Changing a minibinder against a Costars family protein

The starting design is a 75-residue, three-helix minibinder that sits against its target, a Costars family protein from flowering plants, mainly through its second and third helices.

Starting design: EEEEEENNYSEEEIRYKYKRQFVYYFRRRVRRLRRRYGGSGDVERLIREIEERYEEKFESDLEDLLYDLRRRRRQ

Target: MFSQAVHSLRVESEGDGERERERARKGMTMNVEEEVGRLKEEMQRLGQLQPDGSYKVKFGVLFNDDRCANIFEALVGTLRAAKRRKVVKYEGELLLQGVHDNVEITLLPPAASTTD

Computed backbone of the complex, before any changes:
């Protein structure tokens, strides 16, 4: 139960708290697809575009970024989910702050266009 | 090498380090929520609910990681 203006719903709400709690729950319980989608956006912001259309960003850059910290509650879990989905790639299994800050996370281009 | 580096940490060390970075990351989010919405009882209750859910997710994710590491170390 969380996220998106939860407190503002409390302060400004004169209506049904059940509806407000449901919106808060949905906002704080991002499904994995939403998390991966947000990760892609932030990697495009922080990363370096490569000739093949991919983006590269170091783990430490993502971990220390304040916007990412406001978006992701468990960045490493999101990165593992993205790797499993073949949206990103990186070497190894461990991503430890301070130790693996220089591990490059590669955002792969989409496998196919879905717009056409 | 990278394989040796991953083999240098015991599972207890991995759990400790992953928990520490999870707590650090979660505390940044909590601070944002309190700053944006105030420290009312409703916000604090919501933060506890989030913490409980993410502790379960963290433990599940950690178990998956450790499972993968055990398999790699055996091979």
């Amino acid at each position: 139960m969380f996220s998106q203006a939860v407190h503002s719903l409390r302060v400004e709400s004169e209506g049904d708290g059940e509806r407000e709690r449901e919106r808060a729950r949905k906002g704080m319980t991002m499904n994995v697809e939403e998390e991966v989608g947000r990760l892609k956006e932030e990697m495009q912001r922080l990363g370096q575009l490569q000739p093949d259309g991919s983006y590269k960003v170091k783990f430490g850059v993502l971990f220390n970024d304040d916007r990412c910290a406001n978006i992701f509650e468990a960045l490493v879990g999101t990165l593992r989910a993205a790797k499993r989905r073949k949206v990103v790639k990186y070497e190894g299994e461990l991503l430890l702050q301070g130790v693996h800050d220089n591990v490059e996370i590669t955002l792969l281009p989409p496998a196919a266009s879905t717009t056409d | 090498e990278e394989e040796e580096e991953e083999n240098n940490y015991s599972e207890e060390e991995i759990r400790y380090k992953y928990k520490r970075q999870f707590v650090y990351y979660f505390r940044r989010r909590v601070r944002r929520l309190r700053r944006r919405y105030g420290g009312s009882g409703d916000v604090e209750r919501l933060i506890r609910e989030i913490e409980e859910r993410y502790e379960e997710k963290f433990e599940s994710d950690l178990e998956d990681l450790l499972y993968d590491l055990r398999r790699r170390r055996r091979q």

On the binder's helix 2, Y18, Q21 and Y25 face a largely nonpolar stretch that includes target F63, V76, L94 and L96. On helix 3, L65, D68, L69 and R72 lie by target R80, E93 and L94, while E6 on helix 1 hydrogen bonds to the target backbone. Binding was never measured, so every structure and outcome here is a computed prediction. Each variant is made from, and compared with, the best design so far, called the reference. Changes always name binder residues.

1. Where is the K17M+Y18W variant predicted to land relative to the reference? Below it. M17 keeps the lysine's contact with target L96. Y18 lies against target V76, L94 and L96 and hydrogen bonds to the L95 backbone, whereas W18 keeps only V76. The bulkier ring probably fits poorly, though the two changes are not tested separately.

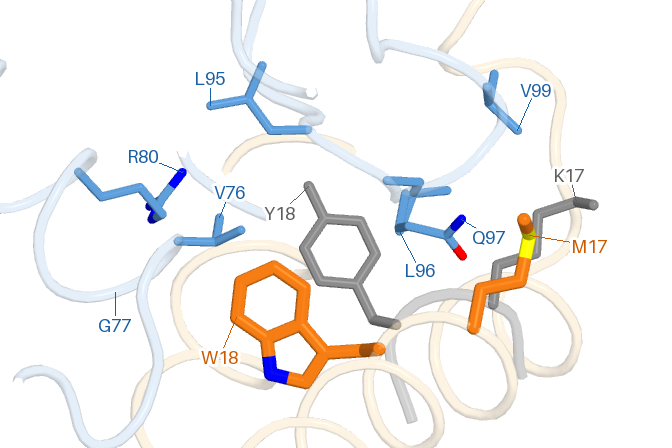
K17M+Y18W near target V76, L95 and L96, with old side chains in gray, new ones in orange and target residues in blue. In every panel, a dashed line is a polar contact in that particular model; the text follows the consensus of the predictions, so the two can differ.

2. Is predicted binding worse or better with Y37Q+L65W? Much worse. In the reference, Y37 on helix 2 only grazes target V6, while L65 nestles against target R80, E93 and L94. The variant cannot be placed reliably, so its contacts are unknown. Crowding by tryptophan at 65 is a plausible cause.

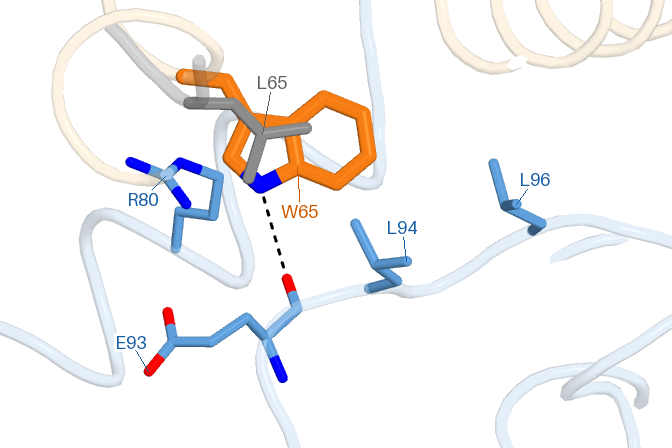
L65W beside target R80, E93, L94 and L96.

3. Is the computed effect of L65N+D68N on affinity positive, negative, or null? Negative. N65 still meets target R80 and L94 but leaves E93. N68 removes a like-charge pairing with target E93, yet also gives up the salt bridge to R80. Either that lost bridge or a polar amide against the target's leucine could be responsible.

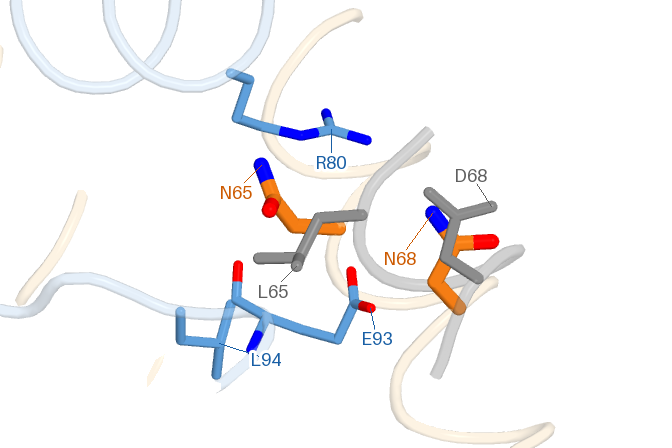
L65N+D68N with target R80, E93 and L94.

4. True or false: Y18L+L33W is predicted to cost the binder some binding. False; binding is about the same. L18 keeps target L94 and L96, losing V76 and the backbone hydrogen bond. Farther along helix 2, W33 reaches target M28 where L33 had no lasting partner, and the binder shifts. A smaller nonpolar residue may suffice at 18, unless W33 is masking a loss.

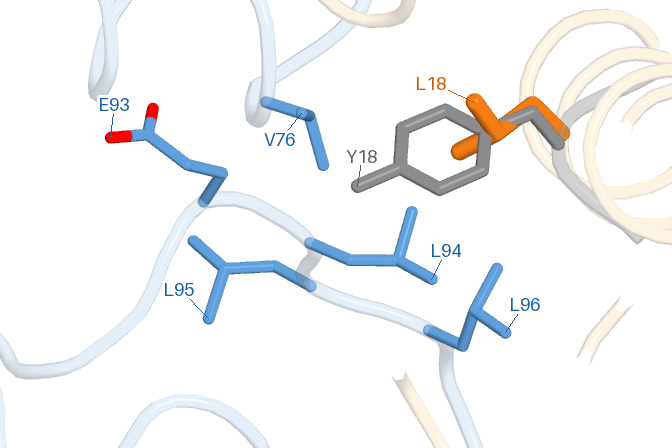
Y18L among target V76, L94, L95 and L96.

5. Where does the Y37H+R45H variant land in the predictions? On par with the reference. H37 drops the tyrosine's faint touch on target V6, and position 45 on helix 3 makes no persistent contact as either residue. Neither position seems to contribute much in this pose.

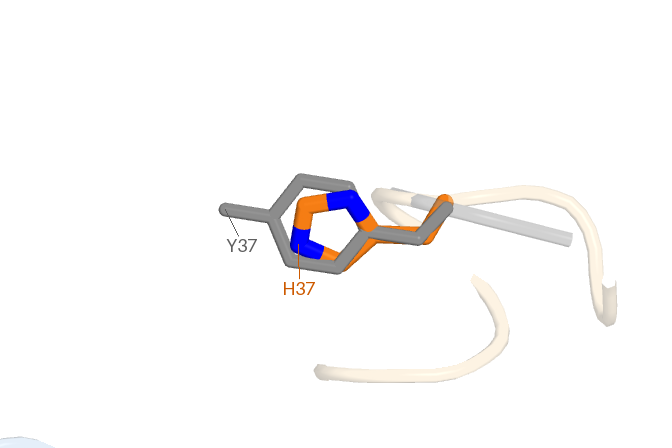
Y37H, with the old binder laid onto the new pose and no target residue near enough to draw.

6. Is modelled binding worse or better with Y9L+Q21Y? Worse, by a wide margin. In the reference, loop residue Y9 leans on target L96, and Q21 fits against target F63 and L96 while hydrogen bonding to the L95 and Q97 backbone. No trustworthy pose emerges for the variant. A rigid ring may be too large at 21, but Y9L could share the blame.

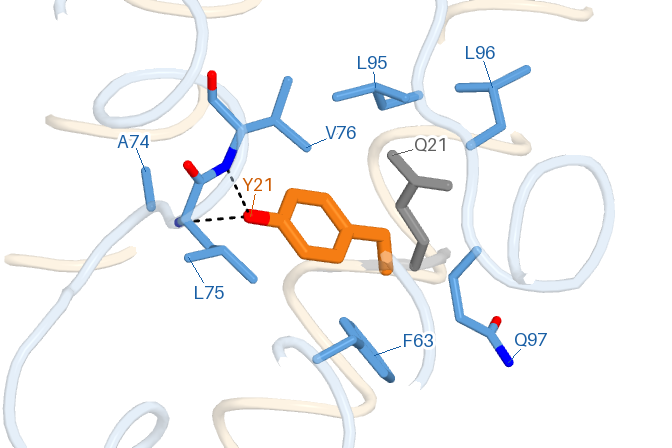
Q21Y near target F63, V76, L96 and Q97.

7. Is the expected effect of E6Q+Y25R on affinity positive, negative, or null? Null. Q6 retains only a hydrogen bond to the target E93 backbone, giving up the glutamate's wider hold on that loop. R25, like the tyrosine, lies along target F63, A69 and L75, and it hydrogen bonds to the backbone of F63, C68 and F72. Its long stem and polar tip may stand in for the ring, and a new salt bridge from binder D64 to target R80 may offset losses.

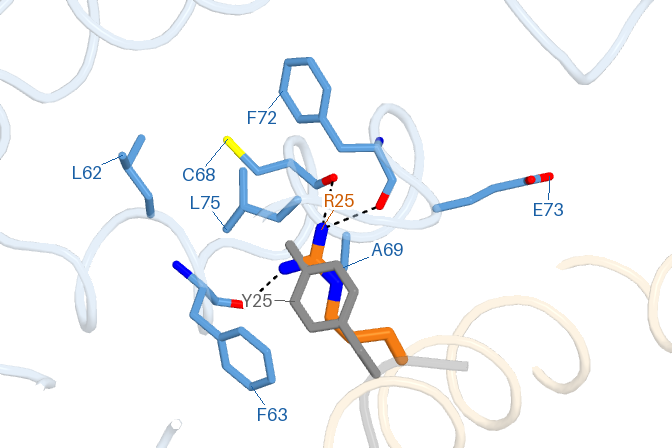
Y25R amid target F63, C68, A69, F72 and L75.

8. True or false: Y18R+L65A is expected to weaken binding. True, binding is reduced. R18 keeps only target L96, and A65 only target R80. Both positions let go of target L94, which suggests that nonpolar cover of this leucine matters.

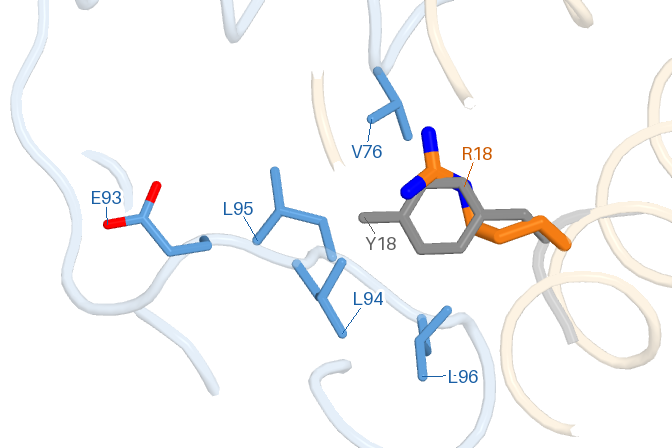
Y18R beside target V76, L94 and L96.

9. Where is the Y18K+E49R variant computed to land against the reference? Below it. K18 merely brushes target V76, L95 and L96, losing the tyrosine's packing and hydrogen bond. On helix 3, R49 skims target M28 where E49 had no regular partner. As with arginine, a charge at 18 seems ill suited to this greasy patch.

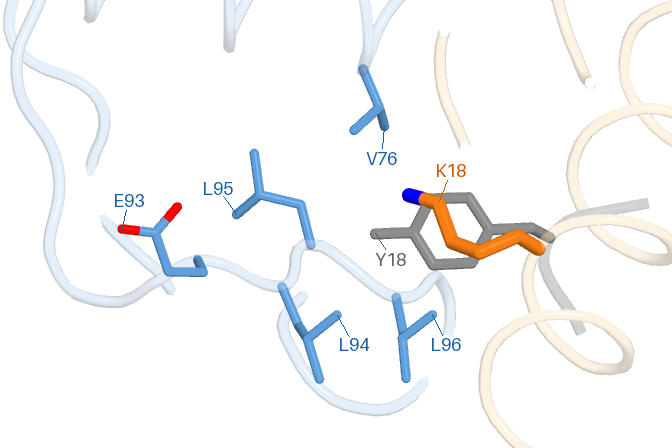
Y18K facing target V76, L95 and L96.

10. Is predicted binding worse or better with E49I+Y54H? Neither; it is essentially unchanged. Position 49 stays unengaged. Nearby on helix 3, H54 still rests on target E73 but lacks the tyrosine's hydrogen bond, so that bond appears dispensable.

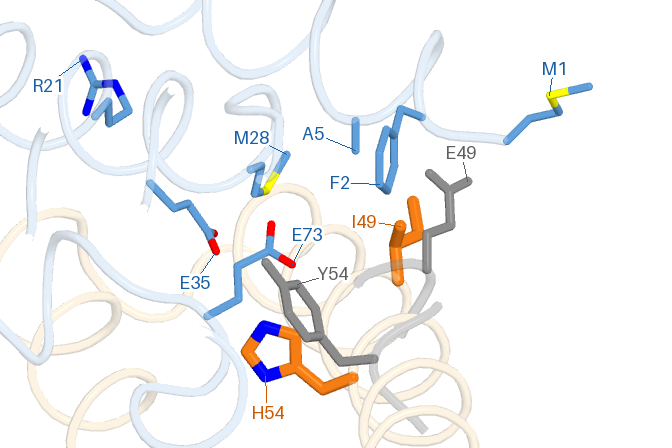
E49I+Y54H with target M28, E35 and E73.

11. Is the modelled effect of I50Y+L69N on affinity positive, negative, or null? Null. On helix 3, Y50 keeps the isoleucine's contact with target M28 and adds a hydrogen bond to E73, while N69 holds target L94 but loses E93. The binder moves, and gains and losses may cancel. The starting design is still the reference.

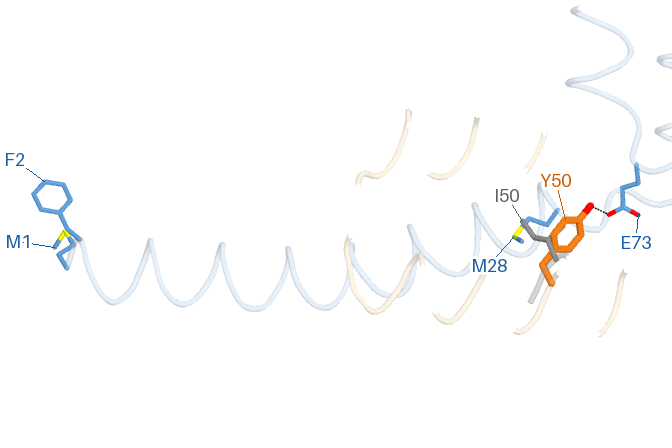
I50Y near target F2, M28 and E73.

12. True or false: Q21M+R45Q is predicted to cost some binding. False; it gains a great deal and becomes the reference. M21 gives up the glutamine's backbone hydrogen bonds, keeps target F63 and L96, and adds packing against V76 and Q97. A flexible nonpolar chain plausibly suits this hollow better than an amide or a stiff ring. The binder also resettles, with E49 and D64 forming salt bridges to target R25 and R80, respectively. Position 45 has no lasting contact before or after, making Q21M the likelier cause, although it is not tested alone.

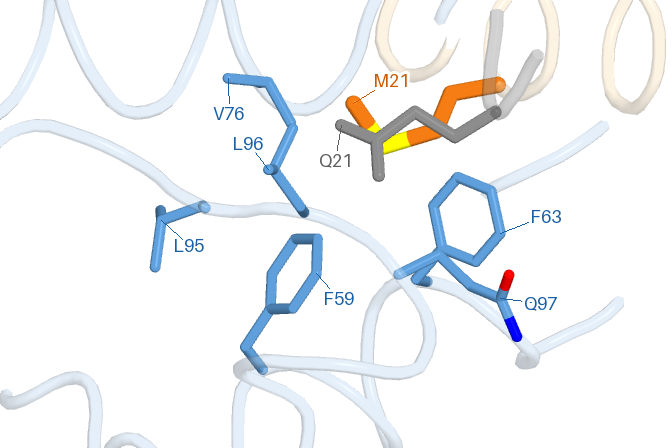
Q21M among target F63, V76, L96 and Q97.

13. Where is the Y16E+Y25T variant expected to land relative to this reference? Below it. Position 16 on helix 2 holds no steady contact either way. Y25 spans target F63, C68, A69, F72 and L75 and hydrogen bonds to the F63 backbone, but T25 makes only glancing contacts. Since arginine is tolerated here, reach is probably what threonine lacks.

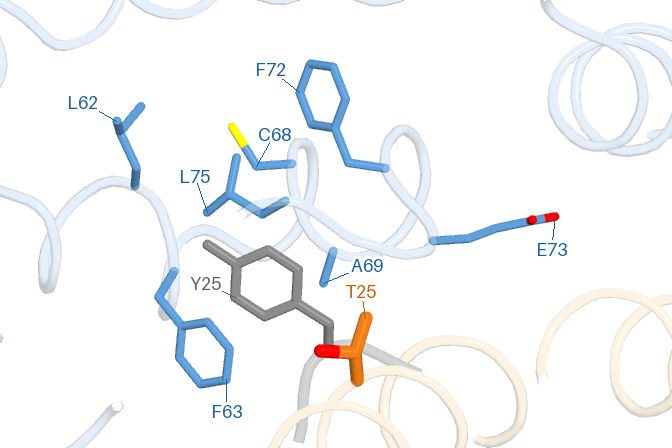
Y25T with target F63, A69, F72 and L75.

14. Is computed binding worse or better with F22L+L65Q? Far worse. On helix 2, L22 touches target A74 as the phenylalanine does. Q65 keeps target R80 but loses L94, and binder M21 trades target V76 for F59. The result again points to a need for leucine-like packing at 65, though F22L may contribute.

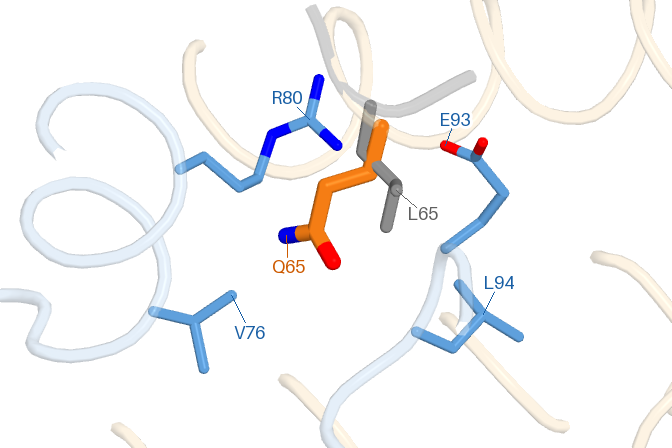
L65Q beside target V76, R80, E93 and L94.

15. Is the predicted effect of E2A+E51R on affinity positive, negative, or null? Positive, and this variant becomes the reference. Neither glutamate has a stable target partner. A2 on helix 1 just grazes target G92, and R51 on helix 3 remains unengaged. Elsewhere, binder Y9 gains target L94, and binder Y37 hydrogen bonds to the target E20 backbone. Contacts at the changed positions do not explain the gain.

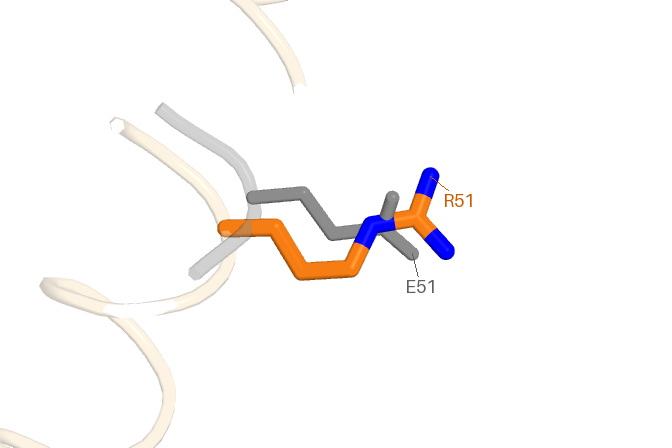
E51R, with no target residue close enough to show.

16. True or false: L46M+R72L lowers modelled binding. True, some binding is lost. M46 on helix 3 loses the leucine's contact with target R25. L72 still touches target E93 but cannot form the arginine's salt bridge, and the contacts just gained by binder Y9 and Y37 disappear. The missing charge pair is a reasonable suspect, but either change could matter.

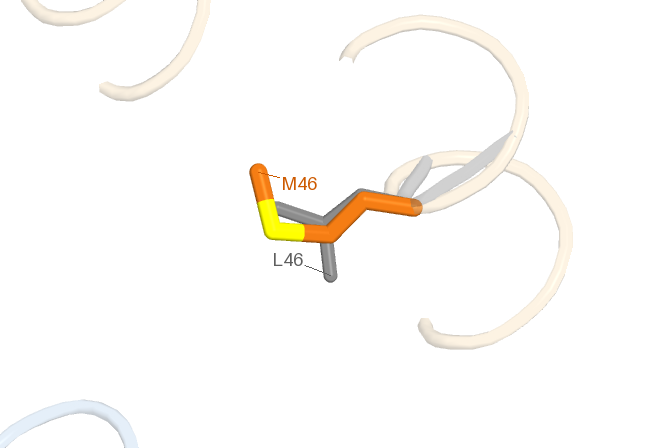
L46M, with the old binder overlaid on the new pose and no target residue within drawing range.

The best design overall is variant 15, which carries E2A+Q21M+R45Q+E51R. It is predicted to bind far better than the start, with a confidently modelled interface.

Final design: EAEEEENNYSEEEIRYKYKRMFVYYFRRRVRRLRRRYGGSGDVEQLIREIRERYEEKFESDLEDLLYDLRRRRRQ

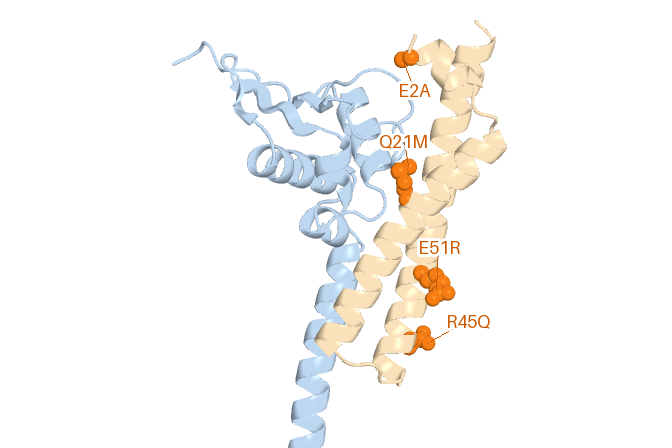
The whole final complex, with the target in pale blue, the binder in pale orange and the E2A+Q21M+R45Q+E51R side chains as orange spheres.

For this target, the predictions favor well-fitted nonpolar side chains over its F63, V76, L94 and L96, with binder positions 18, 21, 25 and 65 carrying the interface. Because changes come in pairs, each preference is an inference. Position 21 does best with flexible methionine, 18 takes tyrosine or perhaps leucine, 25 needs a long side chain such as tyrosine or arginine, and 65 favors leucine over every replacement tried.

Around that core, the favored design pairs charges: binder R28 with target D66, binder E49 with target R25, binder D64 and D68 with target R80, and binder R72 with target E93. The predictions argue against tryptophan or a positive charge at 18, tyrosine at 21, a short residue at 25, a tiny, polar or oversized one at 65, and removing the salt bridges at 68 and 72.